The target is a bacterial metalloregulator of the ArsR/SmtB family of transcription factors.

Target sequence: MKGDAPPGPSCCPAPNTAQDLRPVEGREADEELAALAKAIAHPARVQILRILARKTSCICGDIVDELPLAQSTVSQHLKILKEAGLVRGEVDGPRVCYCIEPAALRRLKALVGGL

Starting nanobody, numbered sequentially along the chain: QVQLVESGGGSVQAGGSLRLSCAASGNTFFLRMMGWFRQAPGKEREGVAALSTGSGSTYYADSVKGRFTVSLDNAKNTVYLQMNSLKPEDTALYYCAALYYANPDYWGSPEKYRYWGQGTQVTVSA

Predicted starting complex, target first:
Amino acid sequence: MKGDAPPGPSCCPAPNTAQDLRPVEGREADEELAALAKAIAHPARVQILRILARKTSCICGDIVDELPLAQSTVSQHLKILKEAGLVRGEVDGPRVCYCIEPAALRRLKALVGGL
Amino acid sequence: QVQLVESGGGSVQAGGSLRLSCAASGNTFFLRMMGWFRQAPGKEREGVAALSTGSGSTYYADSVKGRFTVSLDNAKNTVYLQMNSLKPEDTALYYCAALYYANPDYWGSPEKYRYWGQGTQVTVSA
Repeated sequence: MKGDAPPGPSCCPAPNTAQDLRPVEGREADEELAALAKAIAHPARVQILRILARKTSCICGDIVDELPLAQSTVSQHLKILKEAGLVRGEVDGPRVCYCIEPAALRRLKALVGGL
Repeated sequence: QVQLVESGGGSVQAGGSLRLSCAASGNTFFLRMMGWFRQAPGKEREGVAALSTGSGSTYYADSVKGRFTVSLDNAKNTVYLQMNSLKPEDTALYYCAALYYANPDYWGSPEKYRYWGQGTQVTVSA
């Protein structure tokens, strides 16, 4: 049995569960959709999101092992996803732990659905 | 909706310092970028500094690098602009602005920002 990632509420802060009632149409929504789409417009970033979405807990330090990329390249992709709000990350001692941000993913899906 | 209220403006002599504050209220959890802009009389509004709330990355206009520092207090939903070594050319109305999405390539482009404060005046005398 592969070990589950340890249950760790300190790995990433609790996500926001509030409903997002902002419109999905209009100039601001179009700009937001474009920014989110740009953040995912790379196969490596899509794969990072799939890896994080499959896990029921955050990933500390080992996401590089699941990708055929150098650590510096993975870190650049993670920065892009974090800036967009799709991924959360916290420094935990010598490691950085990553989690998907479900509210941002739901926002992206809603914006696409409003097309 | 998001409301932004600036404070901390005033008059100082050249070489002085001021700290601007921008308190954000309302639906602030989803903000991804917060920035400071300024507009001198007869000039276009220009980007001064900005901060990505997701990554913590900061951005500065060349004219203020090394003198100004943008920072965020998440607990107070407040962004600050520490302005040191002020010059008369820093005299302007300073605005806080915010976005619900990341825009690092256009951090200083005022047309990209949706939410704006009313502005706070900074006057630097020779």

All structures and outcomes here are computed rather than measured, with each gain or loss reflecting how a structure prediction model rates the variant's interface.

## Candidate 1: L99→A

Changing L99→A in the binder's CDR3 gives a predicted gain over the starting design. The model cannot place the starting nanobody reliably, so there are no earlier contacts to compare, and A99 makes no consistent contact with the target. The benefit is probably indirect, perhaps because a smaller side chain lets CDR3 settle differently. This candidate becomes the incumbent.

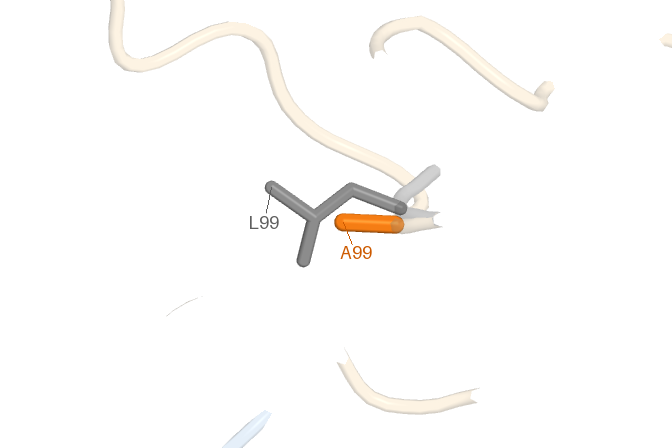
L99→A, with the old side chain gray and the new one orange; target residues are blue in close-ups, but none is near enough to be drawn here. Here and below, any dashes link polar atoms that lie close in one sampled model; a bond that most other predictions lack is treated as absent in the text.

## Candidate 2: Y59→L and P104→F

With Y59→L in CDR2 and P104→F in CDR3, the design scores level with the incumbent, and neither change is kept. Leucine gives up the tyrosine's hydrogen bond to target E83, while F104 rests against that glutamate as the proline does. Binder S52 and A102 lose their packing with E83, but S55 and S57 gain hydrogen bonds to it. These exchanges around one target residue may roughly cancel.

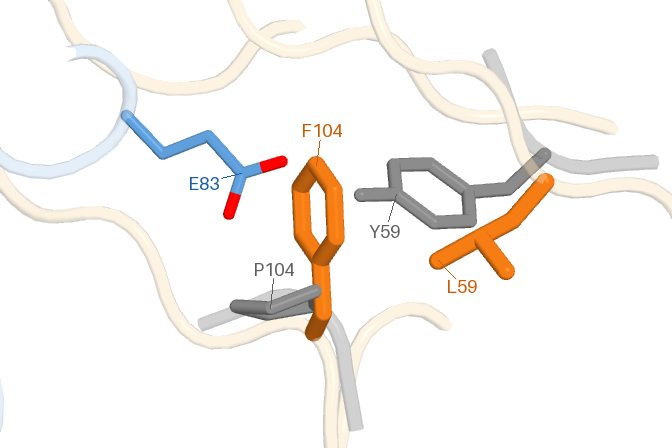
P104→F and Y59→L, shown with target E83.

## Candidate 3: G54→W

G54→W in CDR2 scores far below the incumbent and is dropped. The glycine only grazes target K82 and E83, and with tryptophan the model finds no reliable binding arrangement. Light contact need not mean spare room: the indole may be too large to fit beside this target helix.

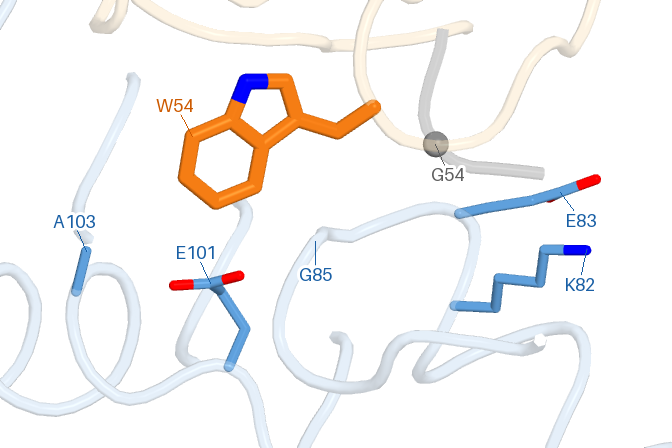
G54→W, with target K82, E83, G85, E101 and A103.

## Candidate 4: G54→E

At the same position, G54→E brings a large predicted loss. Glycine's slight contact with target K82 and E83 again gives way to an uncertain placement of the binder. Repulsion from E83 could contribute, but neutral tryptophan also fails, so a need for glycine's small size or backbone freedom is the simpler inference. G54 stays.

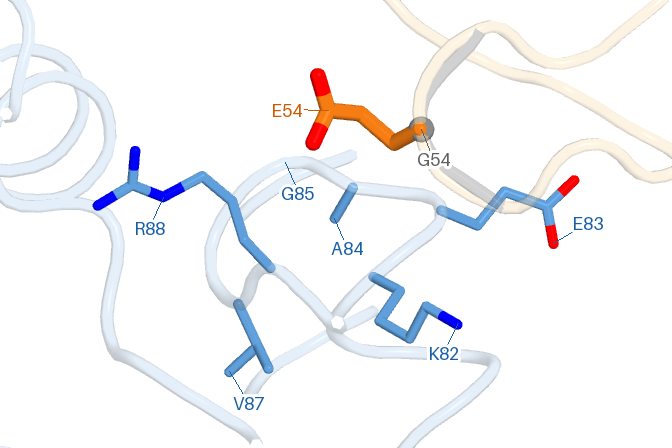
G54→E laid onto the earlier design's pose, with target K82, E83, A84, G85, V87 and R88.

## Candidate 5: Y101→F

Y101→F in CDR3 makes the modelled interaction much weaker, and the incumbent stands. The tyrosine lies against target E31 and E32, whereas the phenylalanine variant cannot be positioned with confidence. Only a hydroxyl is removed. A large, wholly nonpolar ring may sit poorly beside two carboxylates, but the contacts do not explain the size of the loss.

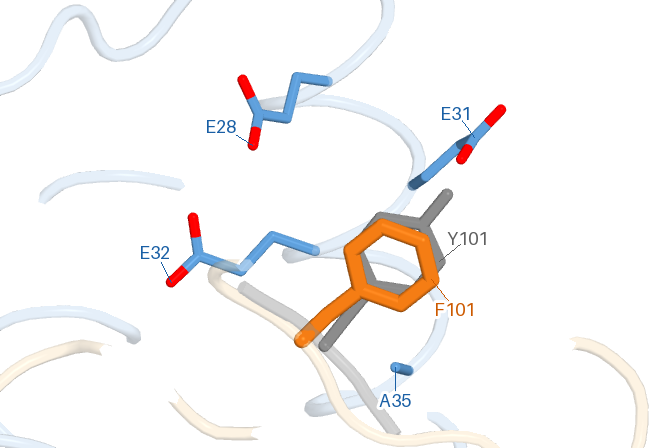
Y101→F, with target E28, E31, E32 and A35.

## Candidate 6: S55→A and Y100→W

Together, S55→A in CDR2 and Y100→W in CDR3 score above the incumbent, and both are carried forward. Where Y100 meets only target R22, W100 spreads across target R22, P23, E28, A29 and E32. Its broader ring plausibly suits a surface made of proline, alanine and the carbon stems of charged side chains.

Binder A55 keeps the serine's packing with target E83, reaches target K79, and forms a backbone hydrogen bond to E83. Elsewhere, binder S52 trades packing for a hydrogen bond to E83, binder F29 picks up target A18 and D20, and binder F30 lets go of target D20 and A103. Both changed sites gain contacts, so neither can take sole credit.

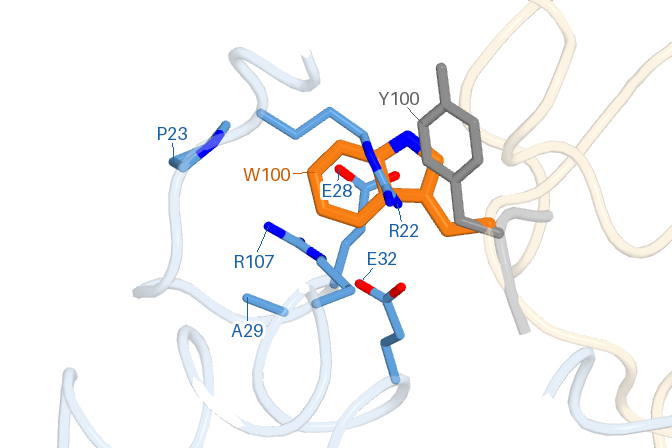
Y100→W, with target R22, P23, E28, A29, E32 and R107.

## Candidate 7: F30→M and R32→F

The CDR1 pair F30→M and R32→F produces a large predicted loss and is discarded. In the incumbent, binder F30 leans on target R22 and binder R32 on target G85; the variant has no dependable docked position. One change removes a flat ring suited to lying along an arginine, and the other removes a charged hydrogen-bond donor. Either or both could be responsible.

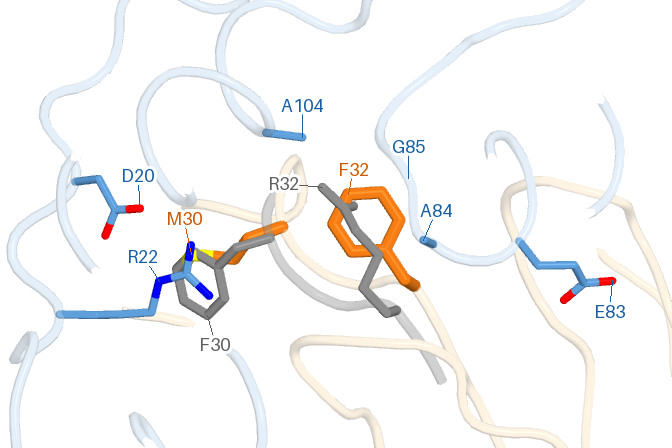
F30→M and R32→F, with target D20, R22, E83, A84, G85 and A104.

## Candidate 8: S57→K

S57→K in CDR2 leaves the modelled interaction about as strong as before, and the incumbent keeps its serine. S57 donates a hydrogen bond to target E83, while lysine only brushes that residue and forms no salt bridge. The bond may be dispensable, or general charge attraction may make up for it.

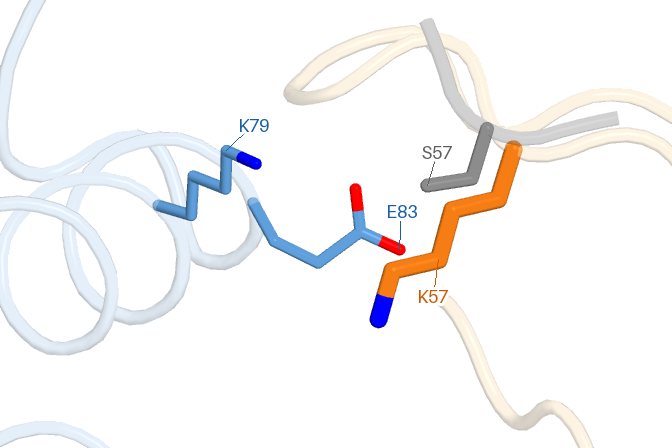
S57→K, with target K79 and E83.

## Candidate 9: F30→L

Changing F30→L in CDR1 puts the score far below the incumbent's, so F30 is retained. Leucine still contacts target R22, but packing is lost across the loops: binder F29 leaves target D20, binder A55 leaves target K79, and binder W100 leaves target A29. This suggests that the ring at position 30 helps orient the whole binder, which would also fit the result of the pair containing F30→M.

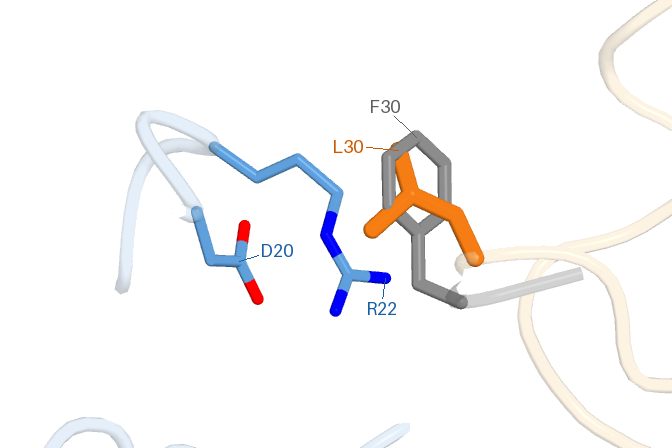
F30→L, with target D20 and R22.

## Candidate 10: A55→R

With A55→R in CDR2, the modelled interaction gets much weaker, and the change is rejected. Alanine nestles against target K79 and E83, close enough for its backbone to bond to the glutamate. With arginine, the model no longer settles on a binding mode. Its bulk, or its charge near target K79 and K82, may outweigh any attraction to E83.

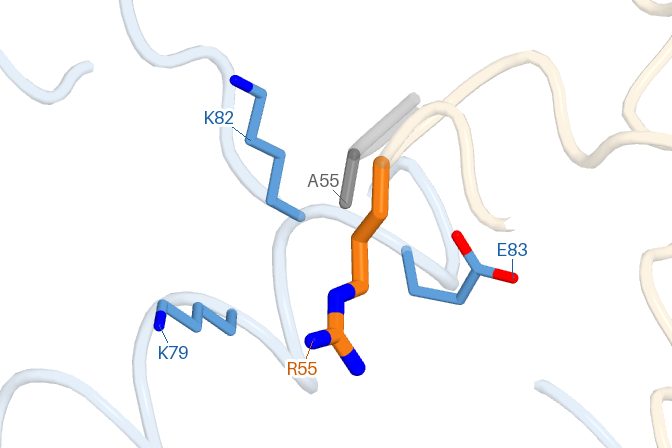
A55→R, with target K79, K82 and E83.

## Candidate 11: F29→L

F29→L in CDR1 is a predicted loss and is not kept. Phenylalanine spans N16, A18 and D20 in a target loop, while leucine reaches only N16. Binder F30 takes up contact with target D20, apparently without making up the difference. The broad ring seems to cover this loop better than a branched side chain.

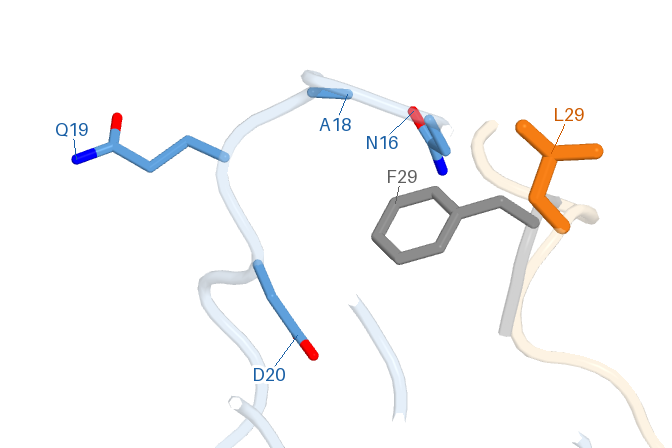
F29→L, with target N16, A18, Q19 and D20.

## Candidate 12: F29→I

F29→I, at the same site, scores below the incumbent as well. Isoleucine likewise holds target N16 and loses A18 and D20, with binder F30 again meeting D20. A hydrogen bond that binder Y101 makes to target E31 in the incumbent also disappears. The two aliphatic replacements suggest that hydrophobicity alone is not enough here, and F29 stays.

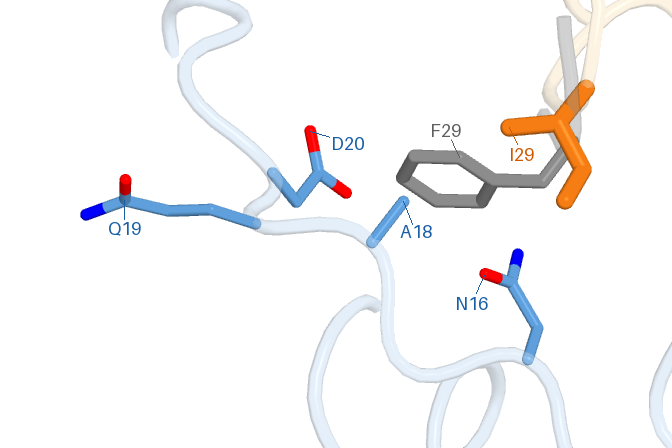
F29→I, with target N16, A18, Q19 and D20.

## Candidate 13: R114→Y

R114→Y in CDR3 weakens the modelled interaction, leaving the incumbent in place. Arginine lies against target E28 and forms a salt bridge with it. Tyrosine keeps the packing and adds a hydrogen bond to target E31, but the salt bridge goes, as does the contact between binder F29 and target A18. The rigid ring may shift the binder enough to offset its new bond.

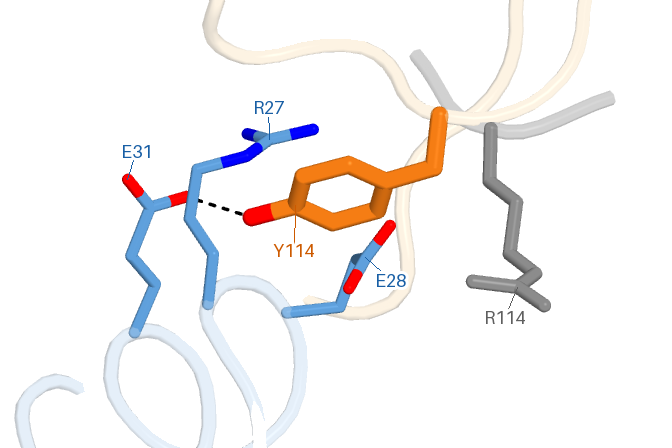
R114→Y, with target R27, E28 and E31.

## Candidate 14: R114→N

At that same position, R114→N yields a predicted gain and becomes part of the incumbent. Asparagine gives up the salt bridge and makes only glancing contact with target E28, while binder Y101 gains packing with target A35. The salt bridge is therefore not required, and its absence alone cannot explain the tyrosine result. A smaller polar residue may let CDR3 seat better against this target helix.

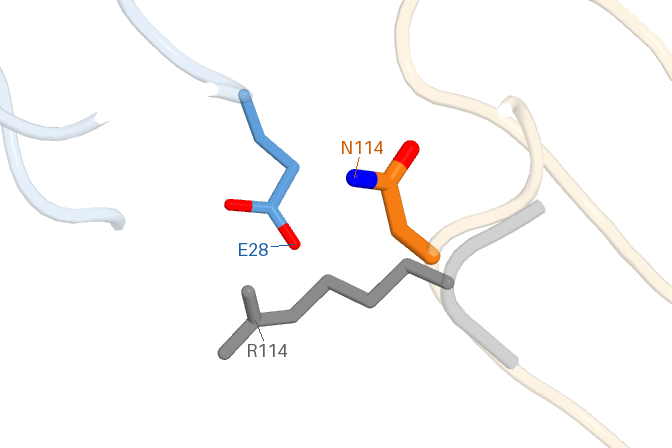
R114→N, with target E28.

## Candidate 15: A55→T

A55→T in CDR2 scores below the incumbent, so alanine remains. Threonine still touches and hydrogen-bonds to target E83, but its other contact moves from target K79 to K82. Binder A102 gains packing with E83, and binder S57 loses its hydrogen bond to it. Since S57→K loses that bond without a predicted cost, crowding of the loop is a likelier cause, and it would fit the arginine result at position 55 too.

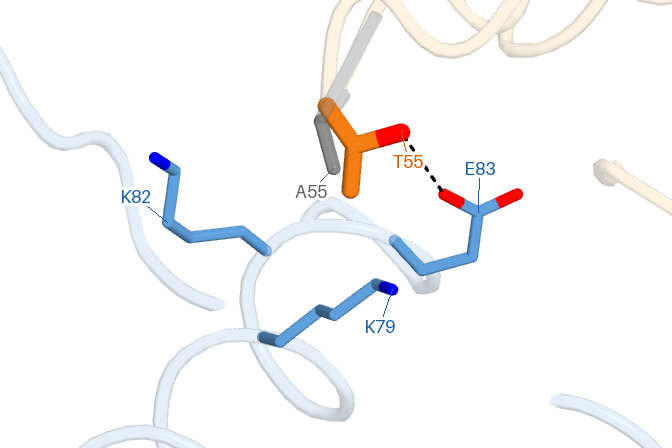
A55→T, with target K79, K82 and E83.

## Candidate 16: Y101→V

With Y101→V in CDR3, the modelled interaction gets stronger, and the change is adopted. Valine keeps the tyrosine's packing with target E32 and A35 but gives up both the packing and the hydrogen bond with E31. The hydroxyl is thus not essential, despite the large predicted loss with phenylalanine. A compact side chain may fit near A35 without pushing a nonpolar ring toward E31. That reading is tentative, because phenylalanine is tested only in an earlier incumbent.

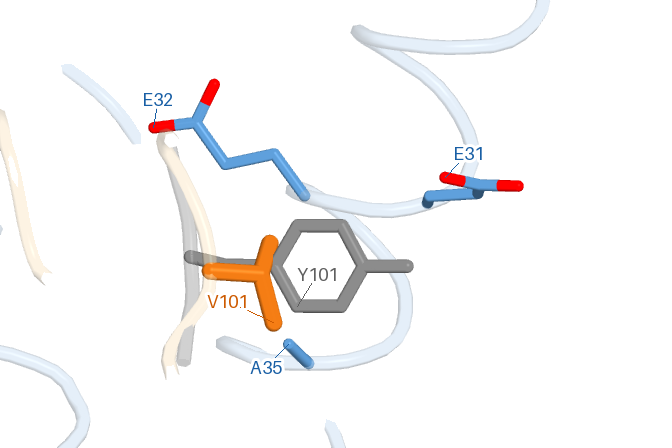
Y101→V, with target E31, E32 and A35.

## The resulting design

Candidate 16 is the best design overall and scores far above the start. It carries S55→A, L99→A, Y100→W, Y101→V and R114→N, and its interface is predicted with confidence.

Final sequence: QVQLVESGGGSVQAGGSLRLSCAASGNTFFLRMMGWFRQAPGKEREGVAALSTGAGSTYYADSVKGRFTVSLDNAKNTVYLQMNSLKPEDTALYYCAAAWVANPDYWGSPEKYNYWGQGTQVTVSA

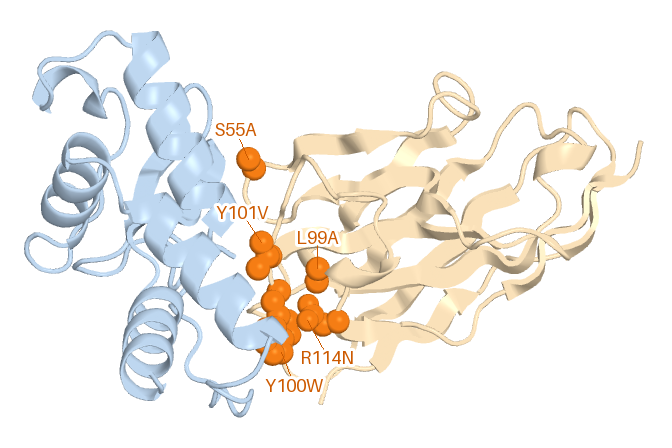
The whole final complex, with the target pale blue, the binder pale orange and the side chains that differ from the start as orange spheres.

## What this target wants from a binder

The predictions favor aromatic side chains along the target stretch from N16 to P23. Binder F29 covers target N16, A18 and D20, binder F30 lies against target R22, and binder W100 links target R22 and P23 to E28 and E32 on the adjoining helix. The tryptophan's gain is seen only together with S55→A. CDR1 also bonds to the target backbone, through binder N27 to Q19 and binder R32 to A84, though neither is tested alone.

Along the rest of that acidic helix, the predictions favor compact residues. Binder V101 sits against target E32 and A35, and binder N114 hydrogen-bonds to target E28 in the final model. The unchanged binder K112 supplies a salt bridge to target E31. Alanine is preferred to leucine at binder position 99, apparently for indirect reasons.

Around target E83, the favored CDR2 residues are small: G54, A55 with its backbone hydrogen bond, and the hydroxyl donors S52 and S57, of which S57 tolerates lysine. The predictions argue against bulk at binder positions 54 and 55, aliphatic replacements for F29 or F30, phenylalanine at 101 and tyrosine at 114. On this charged surface, fit appears to be a better guide than preserving every salt bridge or hydrogen bond.